# Shaping a minibinder against an ABC transporter domain

The target is an ABC transporter domain-containing protein from an uncultured bacterium. Its binding site combines helical surfaces with loops and a little strand.

Target sequence: MKPLIKIEDIVKTYYLGNEQLDVLKKVSLEVFDWDFLSIMGQSGSWKSTMMNIIWMLDNPTSGKYFFNSTDVSSLTDDDQAMIRRWNIGFVFQSYNLLPKTSAIKQVMVPLIYQWVGAKERYERALEALKKVWLESKINNLPSEMSGWQQQRVSIARALVTNPLLILADEPTWALDSHTWVEVMELLAQLNKEWKTIVIITHEPDIDKYARKHIHLKDGEIISEI

Starting binder, 63 residues: MKRRYRKEFDKFEYFYYRYLTNGNVPPEFIDLLEELFEALLDAEDDDDAEKEIEELIKELMKF

Predicted structure:
């Protein structure tokens, strides 16, 4: 079985004048179709750097990254952007909605980069919003929605392109315990519908949902379950 | 979407992802980002939007 994500000995280094800071230290990881993987670690473990590399917003300094069997670490930014646009949905820690933009327009944004026409963008964004139970709020602005409703818009935006992979970066960090459960149950349902999920979190109850876990400390994977 | 303004939509995506990954941006950046988004959506049906879009991109580049 071929992994959807294969990371081989990636290193990420930042250079501060004459100083060198190795934030990822020869990290290897495989993620298979329909996995629900958690990446855990303390503040300063460089989890977000790892996530940005997986999402192809940042490149490793060395090592190899294969997405769906393609070596993406050797591609141009434009080629990486195409893979990202067609295959990866992202759920952000903060909802990060455009404050004067309606929910349905927020959800349509990724479809623009797949060259989907305006009518089809609207229809698919509406279907995604229905999937997260927000069809009554499609014309609402973020200021007219609760934090949980805003996070559901963000999730709809991530899934609207029917991606191969959903990446979630601390998607419950700002939420109360009831809302946390609702977000995780929605992600678990998407996984039951054959979505591959990689989540960054420090929540101790993640093992109720994710079936595969890695622990990142000081730029190294120190355990894998 | 029309092939017209494809590079400008790509620049919007760059600024948008900067906002999505780092919410600690000035309110002016967010305002410009939304103005650019609306200008690009309107331009799908309007050939006479190029200068406005170019100016908004120039302002965003200052951040």
């Amino acid at each position: 079985m071929k992994p959807l994500i294969k990371i081989e000995d990636i290193v990420k280094t930042y250079y501060l004048g004459n100083e060198q800071l190795d934030v990822l230290k020869k990290v290897s990881l495989e993620v298979f179709d329909w996995d629900f993987l958690s990446i855990m670690g303390q503040s300063g473990s460089w989890k977000s750097t790892m996530m940005n590399i997986i999402w192809m917003l940042d490149n490793p300094t060395s090592g190899k990254y294969f997405f769906n069997s393609t070596d993406v670490s050797s591609l141009t930014d434009d080629d990486q952007a195409m893979i990202r646009r067609w295959n990866i949905g992202f759920v952000f820690q903060s909802y990060n909605l455009l404050p004067k933009t309606s929910a349905i327009k927020q959800v349509m944004v990724p479809l623009i980069y797949q060259w989907v026409g305006a009518k089809e963008r609207y229809e698919r964004a509406l279907e995604a919003l229905k999937k997260v139970w927000l069809e009554s709020k499609i014309n609402n602005l973020p200021s007219e929605m609760s934090g949980w409703q805003q996070q559901r818009v963000s999730i709809a935006r991530a899934l609207v392109t029917n991606p191969l992979l959903i990446l979630a970066d601390e998607p419950t960090w700002a939420l109360d315990s009831h809302t946390w459960v609702e977000v995780m149950e929605l992600l678990a349902q998407l996984n039951k519908e054959w979505k591959t999920i990689v989540i960054i979190t420090h929540e101790p109850d993640i093992d109720k949902y994710a079936r595969k876990h890695i622990h990142l400390k000081d730029g190294e994977i120190i355990s894998e379950i | 979407m029309k092939r017209r303004y494809r590079k400008e939509f790509d620049k919007f995506e760059y600024f948008y992802y900067r906002y999505l990954t780092n919410g600690n941006v000035p309110p002016e950046f967010i305002d410009l980002l939304e103005e650019l988004f609306e200008a690009l959506l309107d331009a799908e049906d309007d050939d006479d939007a190029e200068k406005e879009i170019e100016e908004l991109i120039k302002e965003l580049m200052k951040f």

All structures and effects on binding here come from computation, not experiment. Each variant is built on, and compared with, the best design so far, called the reference. Residues belong to the binder unless marked as the target's.

## The N-terminus and the two helices

Problem: How would Glu13Asp + Glu34Met change the predicted interaction with the target?

Solution: It would weaken it. In helix 1, the shorter Asp13 pairs with target Arg84 instead of Arg85. In helix 2, Glu34 hydrogen-bonds to the target's Lys100 backbone and Thr101, which methionine's side chain cannot do. The binder also shifts, and either replacement could be responsible.

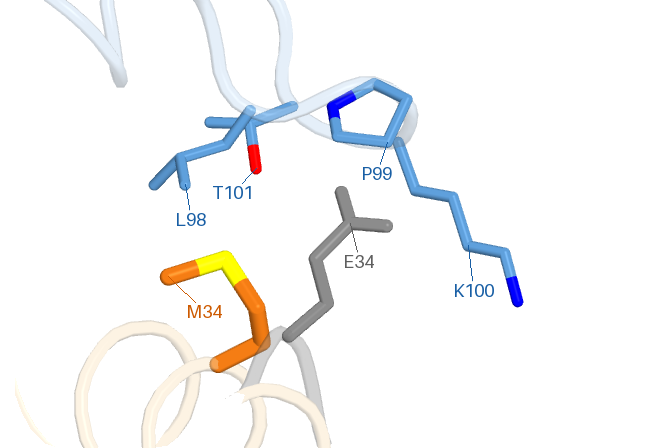
Glu34Met beside target Leu98, Pro99, Lys100 and Thr101, with the old side chain gray, the new one orange and target residues blue. These views use one predicted model apiece and draw its polar contacts as dashes; the discussion ignores those that don't recur across predictions.

Problem: Is predicted binding enhanced by Met1Pro + Glu28Ser?

Solution: No, it is essentially unaltered, and the reference stays. Pro1 only grazes target Trp115, where Met1 rests, but Arg3 moves in and may compensate. Position 28 has no lasting target contact either way.

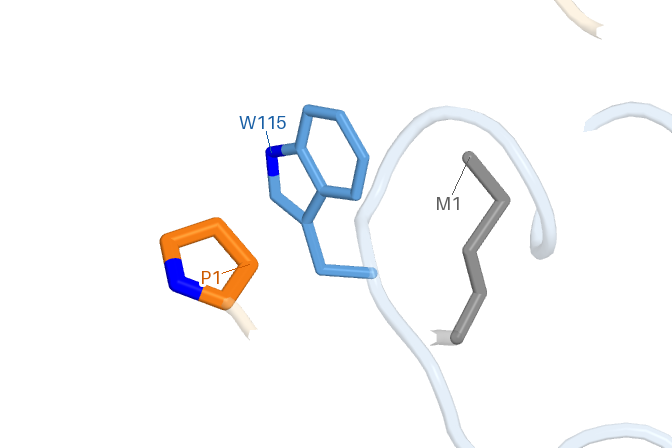
Met1Pro near target Trp115, with the old binder laid onto the new pose.

Problem: Determine whether Tyr19Phe retains, exceeds or falls short of the reference's predicted binding.

Solution: It exceeds it and becomes the reference. The ring in helix 1 still lies against target Asn96, Leu97 and Leu98, although hydrogen bonds to the first two disappear. Phe12 and Tyr16 gain packing on target Val109 and Tyr113, respectively. Shedding the hydroxyl may let the helix settle more snugly.

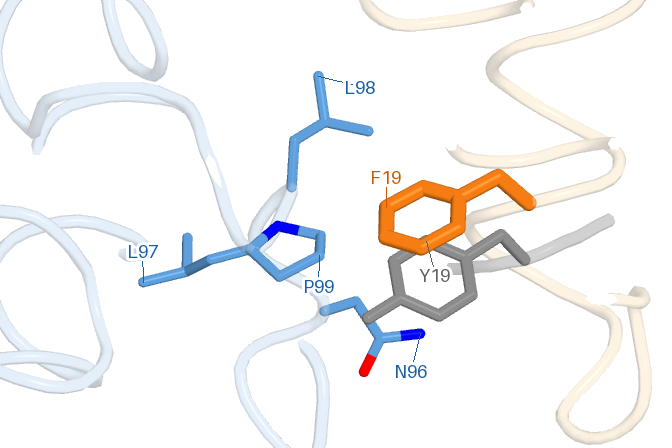
Tyr19Phe against the target loop from Asn96 to Pro99.

Problem: Could you check whether Arg6Leu gives the target a stronger predicted partner?

Solution: No, a far weaker one. Arg6, early in helix 1, lies against target Trp115, which leucine hardly reaches. Arginine's length and positive charge probably suit that aromatic ring.

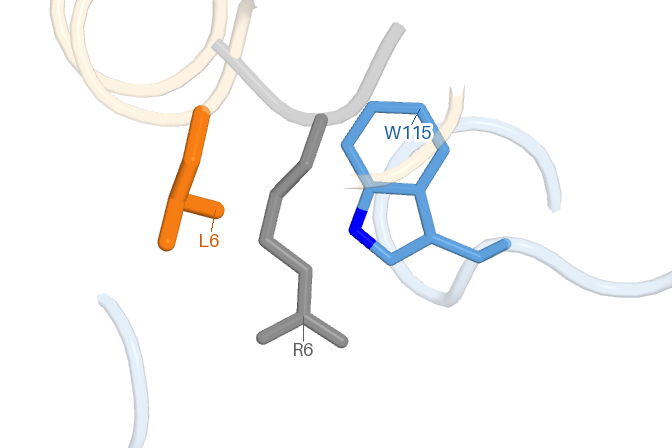
Arg6Leu beside target Trp115.

Problem: Is Glu13Lys + Tyr16Gln predicted to bind less well than the reference?

Solution: Yes, much weaker binding is predicted. In the reference, Glu13 forms a salt bridge with target Arg85, while Tyr16 covers target Leu98, Val109 and Tyr113 and hydrogen-bonds to target Arg157. Charge reversal and loss of the ring could both hurt, but the variant's placement is too uncertain to read contacts from.

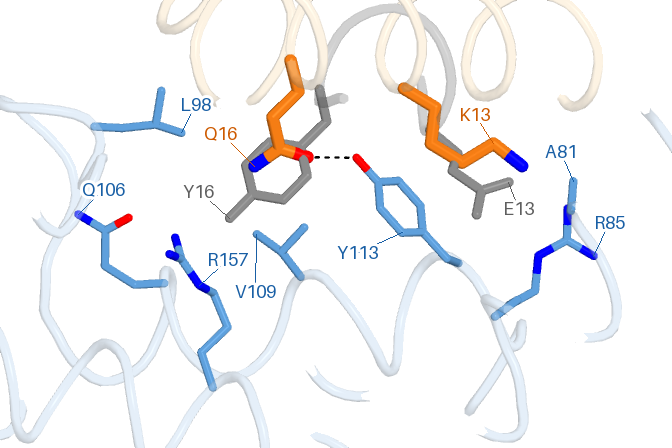
Glu13Lys + Tyr16Gln with target residues including Arg85, Leu98, Tyr113 and Arg157.

Problem: Comment on whether Leu20Tyr favours or disfavours predicted binding.

Solution: It strongly disfavours it. Like leucine, tyrosine touches target Phe92, and it adds a hydrogen bond to target Arg157. Yet Phe12 loses target Val109, and Tyr16 and Tyr17 lose target Tyr113. The bulkier ring may lever helix 1 out of place.

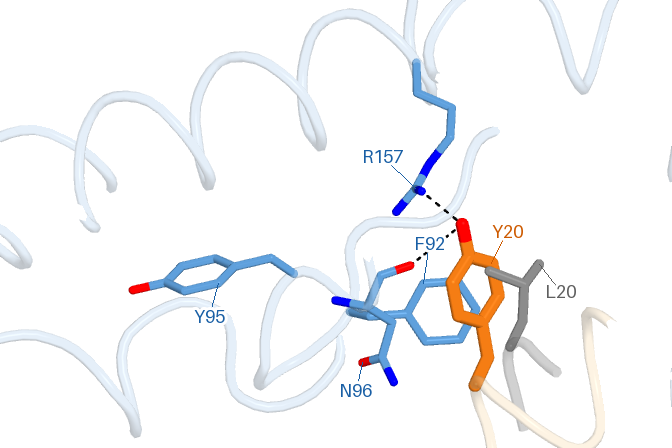
Leu20Tyr among target Phe92, Tyr95, Asn96 and Arg157.

## Helix 2 and its neighbours

Problem: How would Phe12Trp + Phe37Glu change the predicted interaction?

Solution: It would weaken it greatly. Trp12, in helix 1, keeps phenylalanine's contacts with target Val109 and Tyr113. Glu37 hydrogen-bonds to target Thr101 but gives up the ring's packing there and on target Lys105, Val109 and Ile112. A charge on this largely nonpolar patch is the likelier cause, though neither replacement is tested alone.

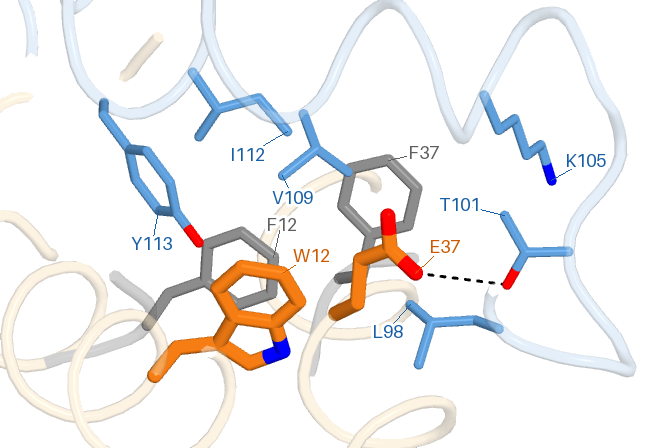
Phe12Trp + Phe37Glu near target Thr101, Lys105, Val109, Ile112 and Tyr113.

Problem: Is predicted binding enhanced by Glu38Leu?

Solution: No, it is diminished. Glu38 in helix 2 forms a salt bridge with target Lys105, whereas uncharged leucine scarcely meets it. The lost charge pair probably explains the decline.

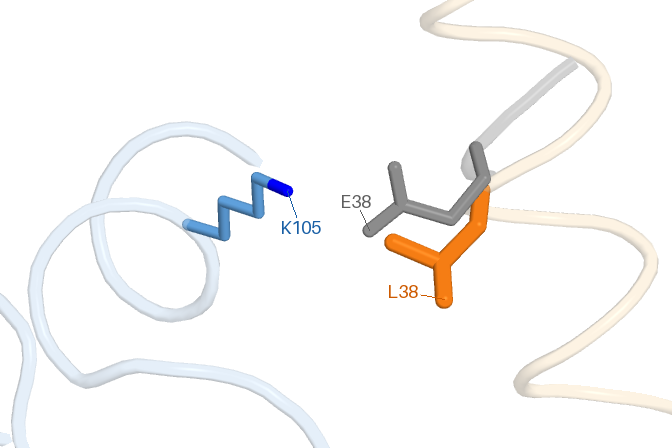
Glu38Leu beside target Lys105.

Problem: Determine how the predicted binding of Tyr16Arg + Leu20Gly + Leu40Lys compares with the reference's.

Solution: It falls far short, and the model finds no reliable arrangement. Arg16 puts a positive charge where tyrosine bonds to target Arg157, and Gly20 has no side chain to offer target Phe92. Leu40 has no consistent target contact to lose. Their separate effects are unknown.

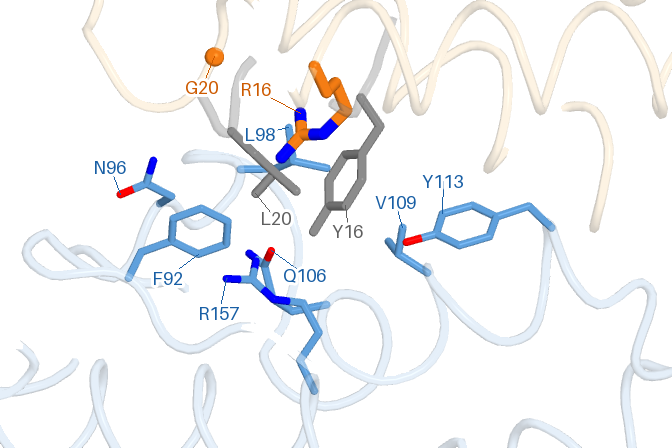
Tyr16Arg + Leu20Gly laid onto the reference pose, near target Phe92, Leu98, Tyr113 and Arg157.

Problem: Could you check whether Leu33Gly makes a stronger predicted partner?

Solution: No, a much weaker one. Leu33 rests on target Leu98; glycine loses that hydrophobic contact, and nearby Ile30 leaves target Pro99. Glycine's flexibility may also loosen helix 2.

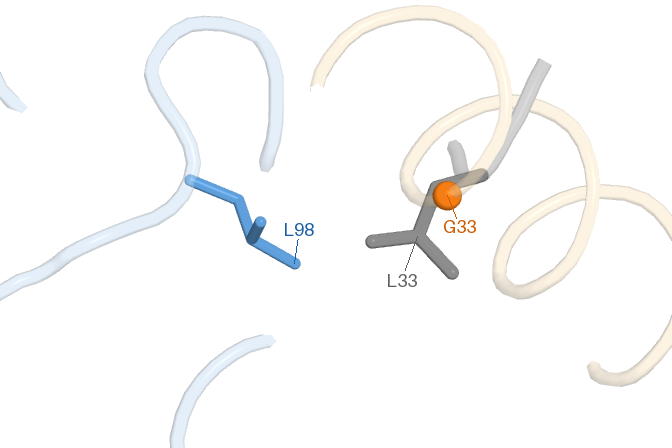
Leu33Gly opposite target Leu98.

## Along helix 1

Problem: Would Met1Phe + Arg6Ile + Phe19Leu be expected to bind less well than the reference?

Solution: Yes, far weaker binding is expected. The binder shifts: positions 1 and 6 leave target Trp115, with Ile6 landing on target Met82 and Arg85. Leu19 loses the ring's hold on target Asn96 through Leu98. The result agrees with Arg6Leu, but any of these replacements may contribute.

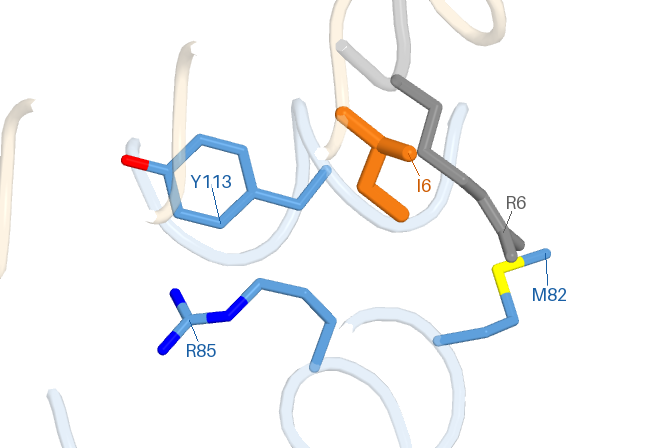
Arg6Ile near target Met82, Arg85 and Tyr113, with the old binder laid onto the new pose.

Problem: Comment on whether Leu20His favours or disfavours predicted binding.

Solution: It disfavours it heavily. Histidine touches target Phe92 and Asn96 but lacks leucine's backbone hydrogen bond to the latter. Phe12, Tyr16 and Tyr17 lose the same packing as with Leu20Tyr, suggesting that a rigid, polar ring fits poorly here.

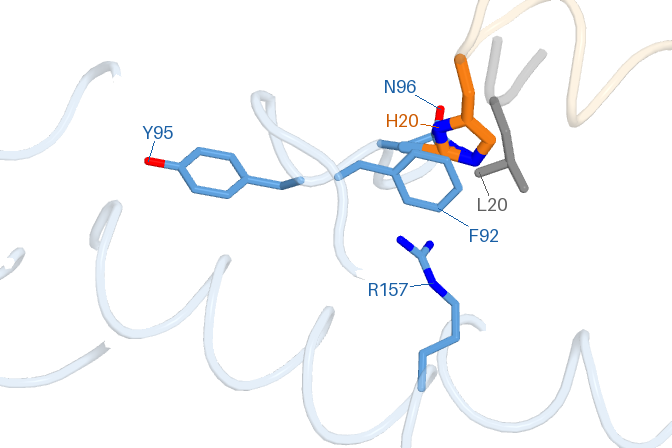
Leu20His among target Phe92, Tyr95, Asn96 and Arg157.

## Around the target's Lys105–Tyr113 helix

Problem: How would Leu33Arg + Phe37Trp + Glu44Gln change the predicted interaction?

Solution: It would weaken it sharply. Arg33 only brushes target Leu98. The larger Trp37 keeps target Val109 but trades Thr101, Lys105 and Ile112 for Leu98 and Tyr113. Neutral Gln44, in a loop, loses glutamate's salt bridge with target Arg121. The whole binder moves, so no single cause stands out.

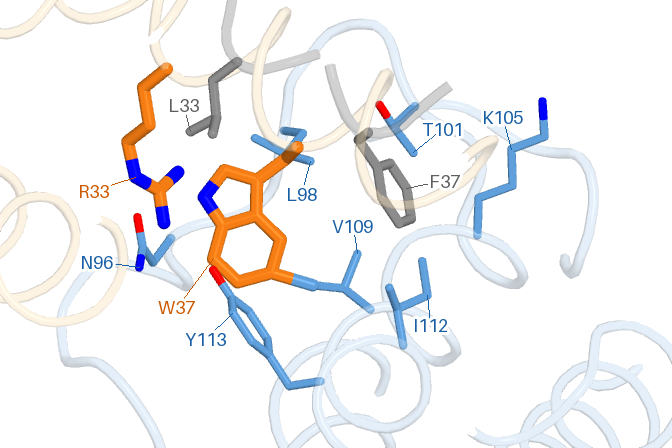
Leu33Arg + Phe37Trp near target Leu98, Thr101, Val109 and Tyr113.

Problem: Is predicted binding enhanced by Tyr17Ile + Phe37Tyr?

Solution: Yes, it is enhanced, and this variant becomes the reference. Tyr37 keeps phenylalanine's packing and adds hydrogen bonds to the target backbone at Lys105 and Val109. Ile17 retains target Leu57 but gives up target Trp55, Arg84 and Tyr113. The new hydroxyl is a plausible source of the gain, though Ile17 may share the credit.

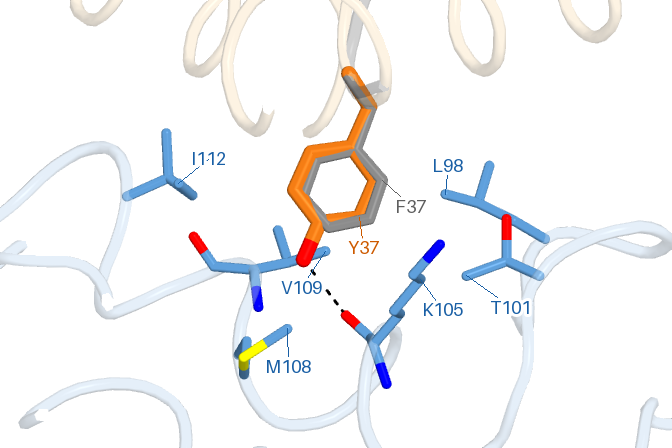
Phe37Tyr beside target Thr101, Lys105, Val109 and Ile112.

Problem: Determine whether Phe9Ala + Pro27Lys + Leu41Met retains, exceeds or falls short of the reference's predicted binding.

Solution: It exceeds it, and all three replacements are kept. Ala9 still touches target Ile112 but releases target Trp115. Met1 now reaches that isoleucine, and both Met1 and Arg6 gain backbone hydrogen bonds with the tryptophan, perhaps using the vacated space. Met41 meets target Lys105 and Ile112, as leucine does, and position 27 stays off the interface. No replacement can be credited individually.

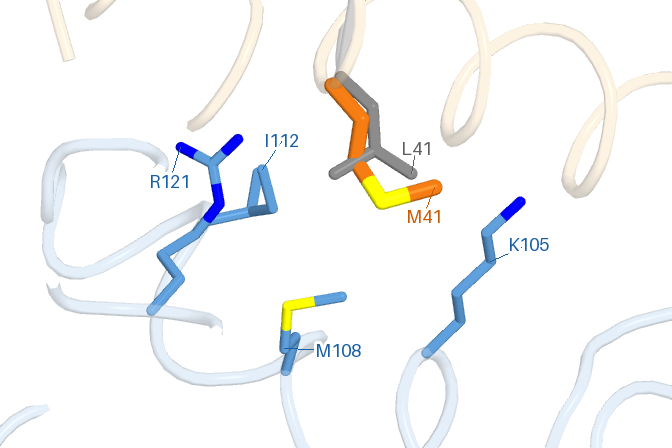
Leu41Met beside target Lys105, Met108, Ile112 and Arg121.

## The complete interface

This last variant is the best overall, with a confidently modelled interface and far better predicted binding than the start. It carries Phe9Ala + Tyr17Ile + Tyr19Phe + Pro27Lys + Phe37Tyr + Leu41Met.

Final binder: MKRRYRKEADKFEYFYIRFLTNGNVPKEFIDLLEELYEALMDAEDDDDAEKEIEELIKELMKF

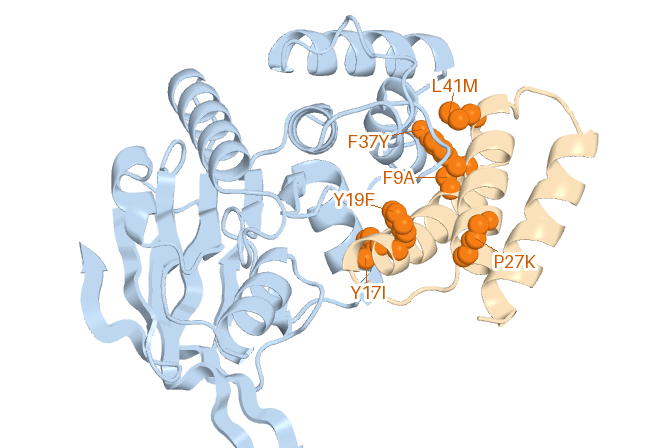
The final complex, with the target pale blue, the binder pale orange and side chains that differ from the start as orange spheres.

The predictions favour a hydrophobic centre: Phe19 and Leu33 on the target's Leu98 loop, and Leu20 on target Phe92. Tyr16 and Tyr37 supply rings that both pack and hydrogen-bond, although their support comes only from combined replacements, as does the case for smaller side chains at 9 and 17.

Around that centre, the predictions favour long Arg6 against target Trp115 and acidic Glu38 facing target Lys105. Less certainly, they support Glu13 at target Arg85 and Glu34 at target Lys100 and Thr101. They argue against polar rings at 20, glycine at 33 and branched nonpolar side chains at 6 or 38, and probably against new charges at 16, 33 or 37.